The target is a bacterial thiamine pyrophosphate enzyme TPP-binding domain-containing protein.

Target sequence: MFTYQGDGDLACIGTAETLHALNRGENITIIFINNAIYGMTGGQMAPTTLIGQKTATCPYGRDPKLHGFPLNISDLAARLEGTCYVTRQSVETVASIRKAKAAIKKAFQASMDKKGSSLIEIVSTCNSGWKLSPVDANKWMEENMFKKYVPGDLKNTIDE

Starting minibinder: GDESEERNISLEEFAEILKKPFKKSPVDPKALFLIALAAPEVMKEYKAKNSDPDNELVVVILEGDKTHRFVVNAKGVRVVN

Folding the sequences together gives this model.
Amino acid sequence: MFTYQGDGDLACIGTAETLHALNRGENITIIFINNAIYGMTGGQMAPTTLIGQKTATCPYGRDPKLHGFPLNISDLAARLEGTCYVTRQSVETVASIRKAKAAIKKAFQASMDKKGSSLIEIVSTCNSGWKLSPVDANKWMEENMFKKYVPGDLKNTIDE
Amino acid sequence: GDESEERNISLEEFAEILKKPFKKSPVDPKALFLIALAAPEVMKEYKAKNSDPDNELVVVILEGDKTHRFVVNAKGVRVVN
């Protein structure tokens, strides 16, 4: 009975359940917080941890041969027929915060209008787990995470 | 998930629950705050236009190794733990 719990692997059941929930196309909005680590204190490697990114459980960095490649969950979700809105947002500036709120509201409205499922990925910092100051964490996110997890809409079929 | 406990809460309580993790949460508090603001706005607009009393909004928040599930309808919010 141990599903959707504490699993850093890309093949975790939580990821498969997420994809199935989205593909059913019902009134569901999934908000996925991506800061590339698990856990509040150890900074455990997550499915989204970047190649070369060091964590407490992976001190030499993610190595694709040992740990697999980073999982881009939003790209997978955008390919599902059940999703109507898949977007990647961030919260490092006033402008990005405004865009993120608008995206969340749009996804909630689409769900209430029975347009299909939505996934909103919030790319964010975790300076305590990254061991960086807030300013340095934002810079690192912009220089590294945004190259793999590019902010923007990946799918929007709400008005079709 | 399985083994979840359900309970009903108001939209206002839902917003406050989402704000509580700010102090020691690994999740960026701005993201949680945006969710807390957006859900009541949508449900207020939906109540004004309500044509389907059975319509529900399911919100799932994936935060590290935790999953938070909420079901929002005209009566309020049901927390599924």

Nothing here has been tested at the bench, so all structures and changes in binding are computed predictions.

## Candidate 1

Q: What does D2→E/L37→A/D65→P do to the starting binder?

A: It performs about the same in silico, so the start remains the baseline. Binder position 2 has no lasting contact either way, and helix position 37 only grazes target K101. In the loop, proline rests against target Y38 as aspartate did, suggesting that this contact needs no charge.

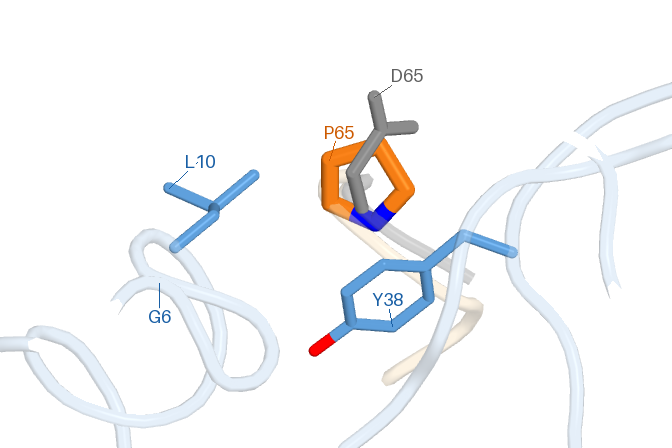
D65→P near target G6, L10 and Y38, with the old side chain gray, the new one orange and target residues blue. Throughout, dashed lines are the polar contacts of just the one model drawn; some don't hold up in repeat predictions, and the text doesn't count them.

## Candidate 2

Q: How does the binder fare with D28→V/L34→Y/A38→L?

A: The model sees little difference, and the baseline stays. On the binder's second helix, Y34 keeps leucine's contacts with target I97 and K101, while L38 adds target K101 to alanine's partners. Loop position 28, however, lets go of target V91. Gains and losses may cancel.

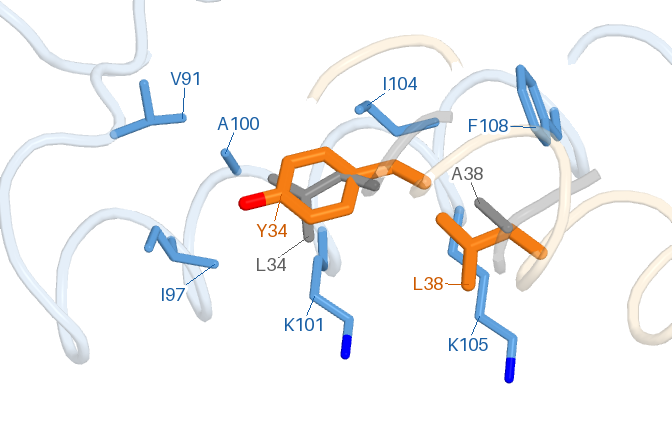
A38→L and L34→Y beside target I97, K101, I104 and F108.

## Candidate 3

Q: What follows from F33→R/L62→I/E63→A?

A: This candidate far outperforms the baseline in silico and replaces it. In the binder's first strand, I62 keeps leucine's backbone hydrogen bonds to target I31 and I33 and its packing on target I30 and F32, and also reaches target I13. Binder A63 meets target I33, where glutamate had no stable partner. Position 33 of the binder stays off the interface. A branched, nonpolar strand plausibly suits this hydrophobic target strand, though no single mutation can be credited.

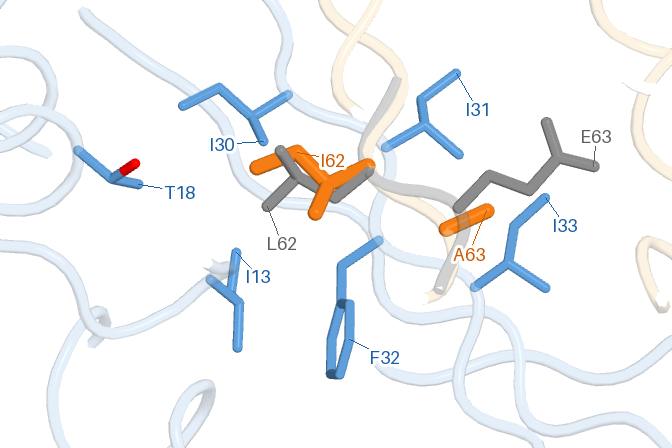
L62→I and E63→A with target I13, I30, F32 and I33.

## Candidate 4

Q: What about three leucines, E56→L/V59→L/A63→L?

A: By the model, the result is less likely to bind, and it is dropped. Binder L59 adds target T29 and I31 to valine's contact with target F108, L63 still meets target I33, and L56 remains peripheral. Meanwhile the binder's helix loses packing on target I97 and I31, so extra bulk on the strand may displace it.

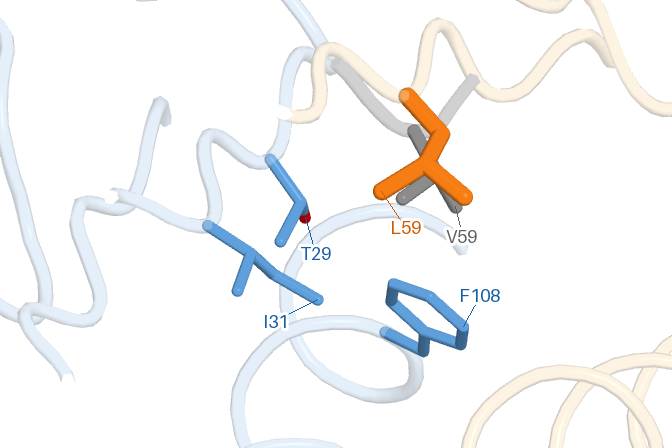
V59→L among target T29, I31 and F108.

## Candidate 5

Q: How does A31→I/D65→S compare with the baseline?

A: It outperforms in silico and becomes the new baseline. Alanine at binder helix position 31 touched only target I122; isoleucine also reaches target I33 and V91, apparently filling a hydrophobic gap. Loop residue S65 keeps aspartate's contact with target Y38 and adds backbone hydrogen bonds to target D7 and G8. Either mutation could be responsible.

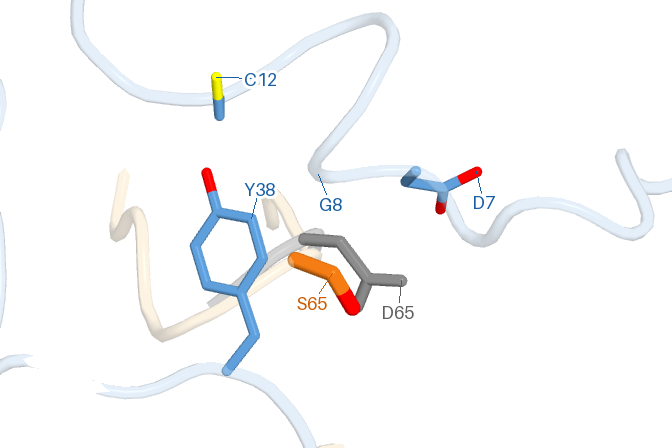
D65→S near target D7, G8, C12 and Y38.

## Candidate 6

Q: Where does V27→A/A39→Y/V60→Y lead?

A: The model rates it far less likely to bind, so the baseline stands. Binder A27 nearly loses valine's contact with target I33, and Y39, despite its size, only brushes target F108, against which alanine sat. On the strand, Y60 keeps the backbone pairing and extends from target I30 to Y4 and I28. Those additions evidently do not rescue the combination.

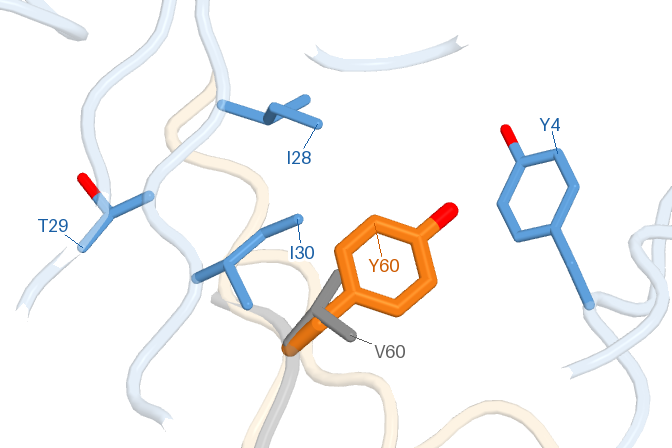
V60→Y with target Y4, I28, T29 and I30.

## Candidate 7

Q: What happens with two glutamates, K24→E/V60→E?

A: Predicted binding is essentially unchanged, and neither is kept. Binder loop position 24 loosens its contact with target M40. Like valine, E60 lies against target I30 and hydrogen-bonds through its backbone to target T29 and I31. This position may depend more on its backbone than on a hydrophobic side chain.

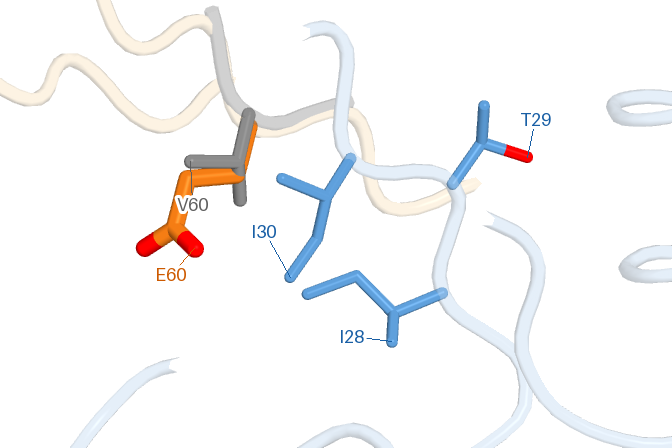
V60→E beside target I28, T29 and I30.

## Candidate 8

Q: What comes of K30→R/L34→A/Y46→H in the binder's second helix?

A: It ties with the baseline in silico and is set aside. Binder R30 exchanges packing on target V91 for a hydrogen bond to its backbone. Position 34 gives up target I97, A100 and I104, and H46 loses tyrosine's hydrogen bonds to target Q109 and D113. The contacts do not explain why these losses cost so little.

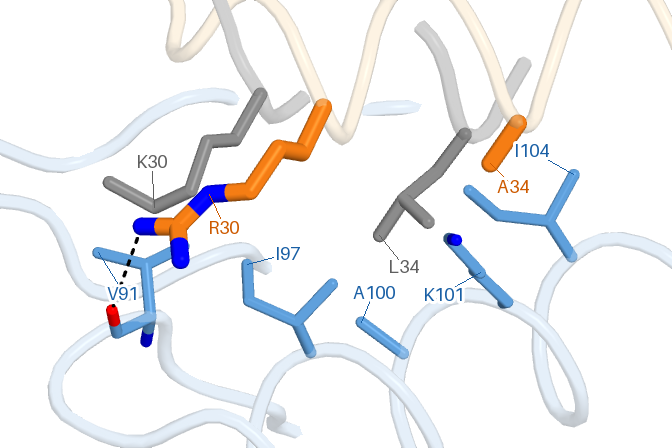
L34→A and K30→R near target V91, I97, K101 and I104.

## Candidate 9

Q: How does K30→H/L57→V/G64→I turn out?

A: It underperforms badly in silico and is discarded. In the baseline, binder K30 lies on target V91 and I97, L57 covers target F108 and M112, and G64 skims target G8 and Y38. The model cannot place the mutated binder reliably, so its contacts and the cause of the drop are uncertain.

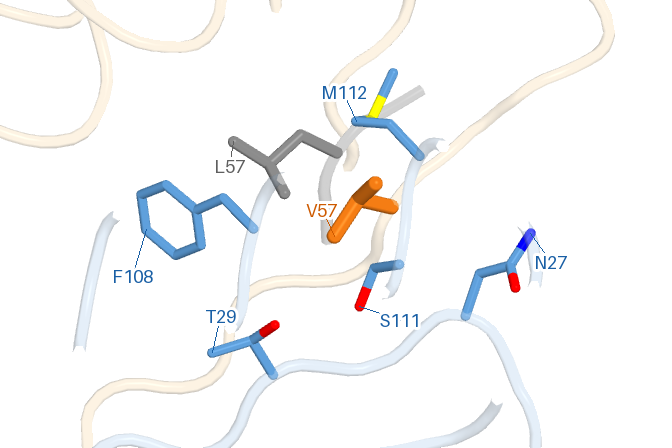
L57→V with target T29, F108, S111 and M112.

## Candidate 10

Q: What is the effect of S25→K/M43→S/I62→K?

A: Binding becomes far less likely, by the model, and the baseline is retained. Binder K62 preserves the backbone pairing but loses isoleucine's packing on target I13, I30 and F32, a nonpolar patch that probably disfavors charge. On the helix, the short S43 loses methionine's contact with target M112. Loop position 25 stays marginal.

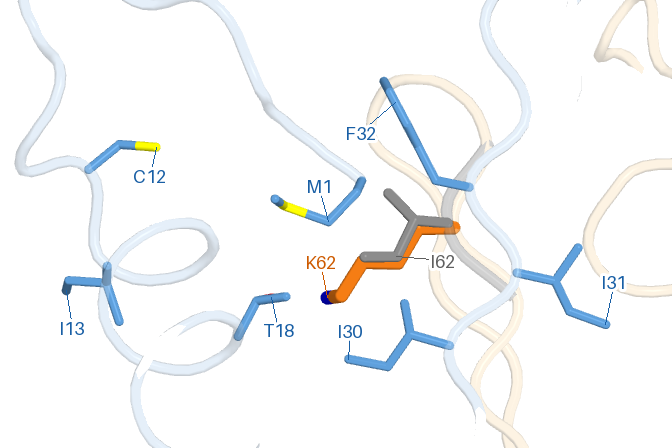
I62→K among target I13, I30, I31 and F32.

## Candidate 11

Q: And E45→Q/V59→T/I62→F?

A: This set heavily underperforms in silico and is not adopted. Binder Q45 loses glutamate's salt bridge to target K105 and hydrogen bond to target Q109. T59 keeps target F108 and adds target I31, but brings a hydroxyl to a nonpolar surface. F62 trades target I13 and F32 for L10, hinting that shape matters here as well as hydrophobicity.

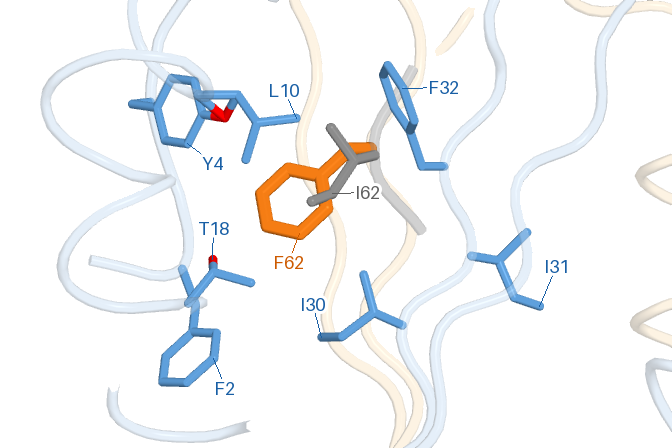
I62→F near target L10, I30, I31 and F32.

## Candidate 12

Q: What does the model make of P26→T/I31→Y/V58→Y?

A: It finds the candidate much less likely to bind, leaving the baseline in place. Binder loop position 26 moves from target M40 and C126 to N127. Binder Y31 keeps target V91 and gains S124 but loses I33 and I122, perhaps because the ring cannot fit where isoleucine did. Strand position 58 retains its contacts.

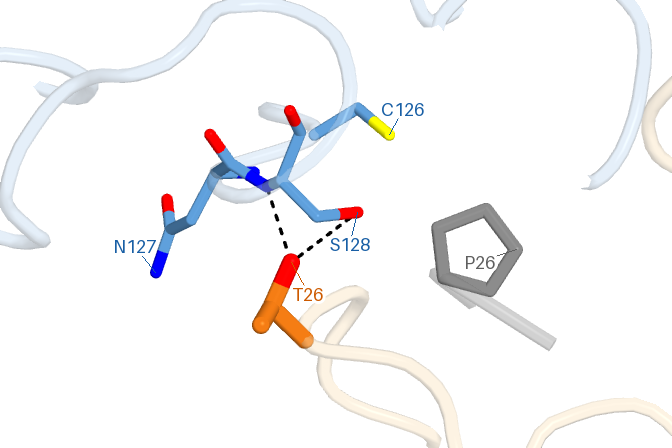
P26→T near target C126, N127 and S128, with the old binder laid onto the new pose.

## Candidate 13

Q: What results from the aromatic pair A38→Y/N55→W?

A: The pair underperforms by a wide margin in silico and is dropped. Binder position 38 leaves target K105 and F108 for K101, while loop residue W55 settles on target M112, which asparagine only grazed. Binder K30 and L34 both lose target I97. Since leucine was tolerated at 38, a rigid ring may be what unsettles the helix.

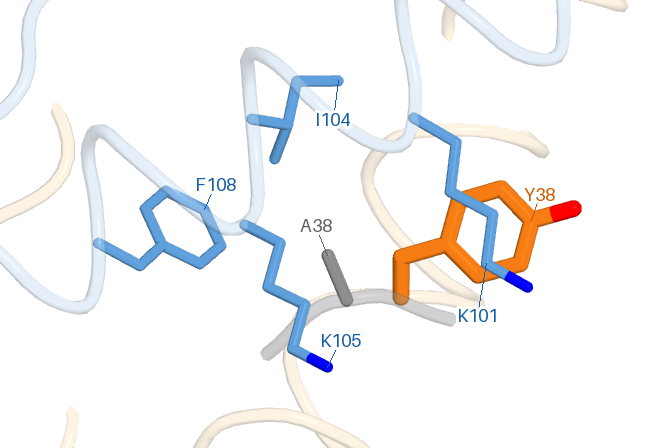
A38→Y beside target K101, I104, K105 and F108.

## Candidate 14

Q: How does K24→V/L57→I/V60→Y perform?

A: By the model it is far less likely to bind, and nothing carries forward. Binder V24 loosens from target M40, I57 keeps target F108 and M112, and Y60 adds target I28. Binder I35 loses target F108, but these modest shifts hardly explain the drop. Both candidates with Y60 fare poorly, which casts suspicion on it without isolating it.

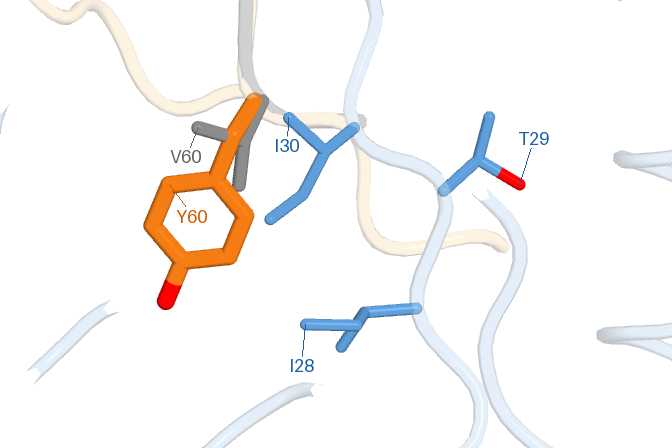
V60→Y against target I28, T29 and I30.

## Candidate 15

Q: What changes with P26→F/L34→M/L57→A?

A: It sharply underperforms the baseline in silico and is rejected. Binder F26 adds target G39 to proline's contacts, and M34 keeps all of leucine's partners. Binder A57 holds target M112 and gains S111 but loses F108, as does binder I35. Uncovering that aromatic ring is a plausible cost.

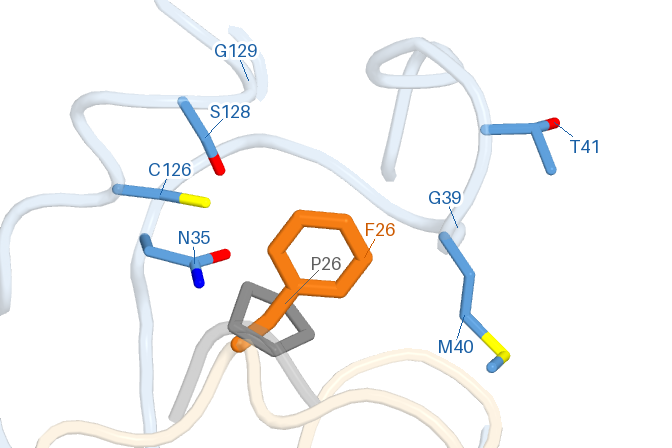
P26→F near target N35, G39, M40 and C126.

## Candidate 16

Q: What does E45→Q/Y46→F/K66→L bring?

A: The model judges it less likely to bind, so the baseline holds. Binder Q45 again gives up the salt bridge to target K105. Without tyrosine's hydroxyl, F46 keeps target M112 but loses the hydrogen bonds to target Q109 and D113. Binder L66 gains target M40. Lost polar contacts may contribute, although H46 shed the same bonds in a candidate that tied.

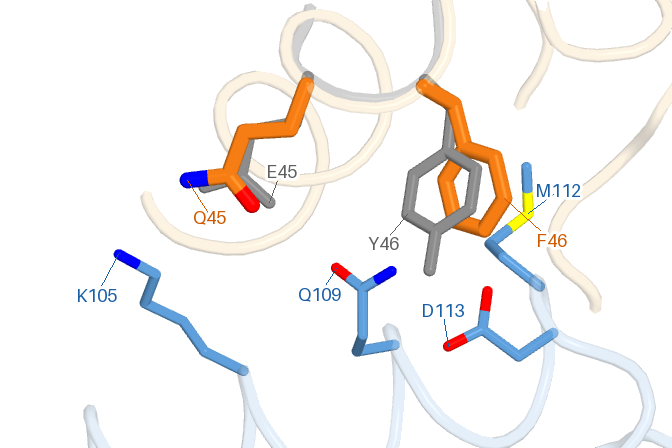
Y46→F and E45→Q with target K105, Q109, M112 and D113.

## Candidate 17

Q: How does the binder respond to G1→S/P40→K/K66→V?

A: It is more likely to bind, by the model, and takes over as the baseline. None of the new residues holds a lasting target contact, and the old K66 merely skimmed target D7 and G8. Elsewhere, binder P26 and K30 gain hydrogen bonds to target N35 and V91, and L37 meets target K101. The effect looks indirect, perhaps because removing proline steadies the second helix.

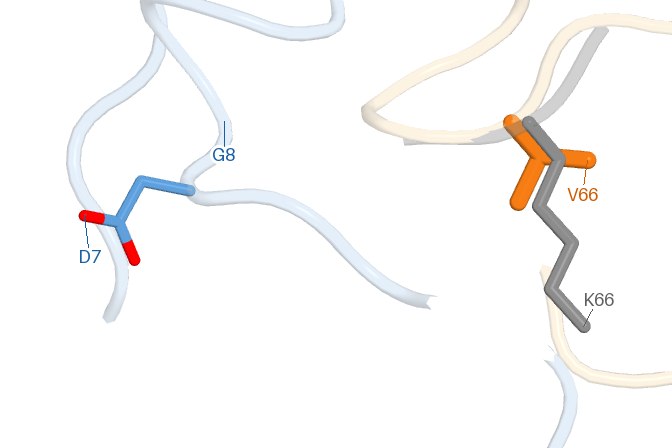
K66→V near target D7 and G8.

## Candidate 18

Q: What is the outcome of E3→H/L37→E/G64→E?

A: It underperforms in silico and is not kept. Binder E37 turns packing on target K101 into a salt bridge. Where glycine hardly touched the target, E64 hydrogen-bonds to target N35 and the backbone of G39 and M40. Position 3 stays clear. These gains do not explain the decline, though burying charge or losing glycine's flexibility could.

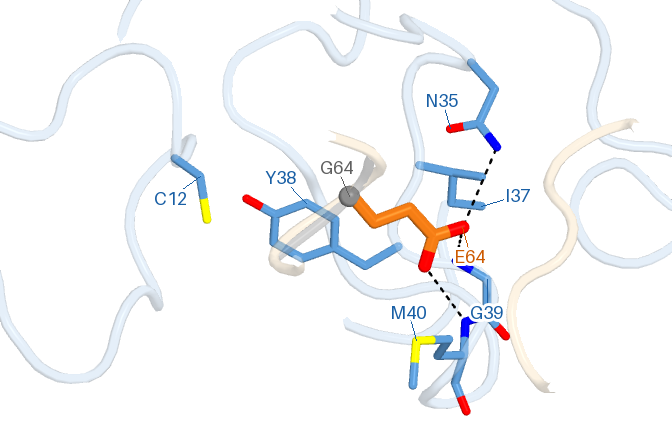
G64→E among target N35, Y38, G39 and M40.

## What the target wants

The best design is candidate 17, which far outperforms the start in silico and has a confidently modelled interface. It carries G1→S/A31→I/F33→R/P40→K/L62→I/E63→A/D65→S/K66→V.

Final sequence: SDESEERNISLEEFAEILKKPFKKSPVDPKILRLIALAAKEVMKEYKAKNSDPDNELVVVIIAGSVTHRFVVNAKGVRVVN

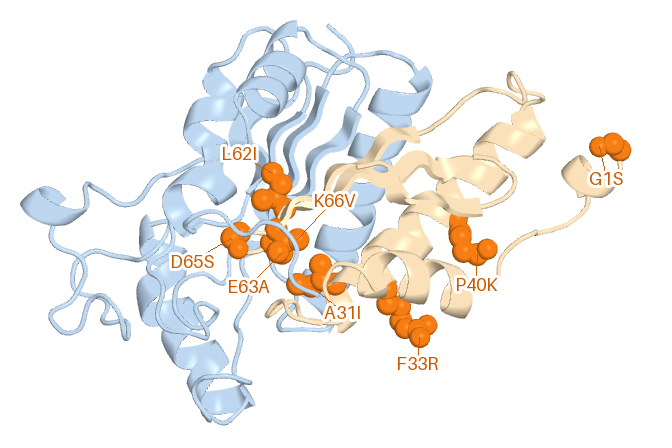
The final complex, with the target pale blue, the binder pale orange and side chains that differ from the start as orange spheres.

The predictions favor a binder strand whose backbone at 58, 60 and 62 pairs with target T29, I31 and I33. They prefer isoleucine at 62, against target I30 and F32, and alanine at 63.

Beside that strand, they favor a helix with isoleucine at 31 for target I33, V91 and I122. Binder I35, A38, A39, V42, L57 and V59 give target F108 a compact nonpolar cover, and M43 and Y46 shield target M112. Glutamates at 41 and 45 complement target K101 and K105. Binder positions 34 and 65 appear more forgiving.

Because mutations came in groups, the cautions are tentative. The predictions argue against tyrosine at binder positions 31, 38, 39 and 60, lysine or phenylalanine at 62, replacing L57 and neutralizing E45. Throughout, fit seems to count for more than added contacts.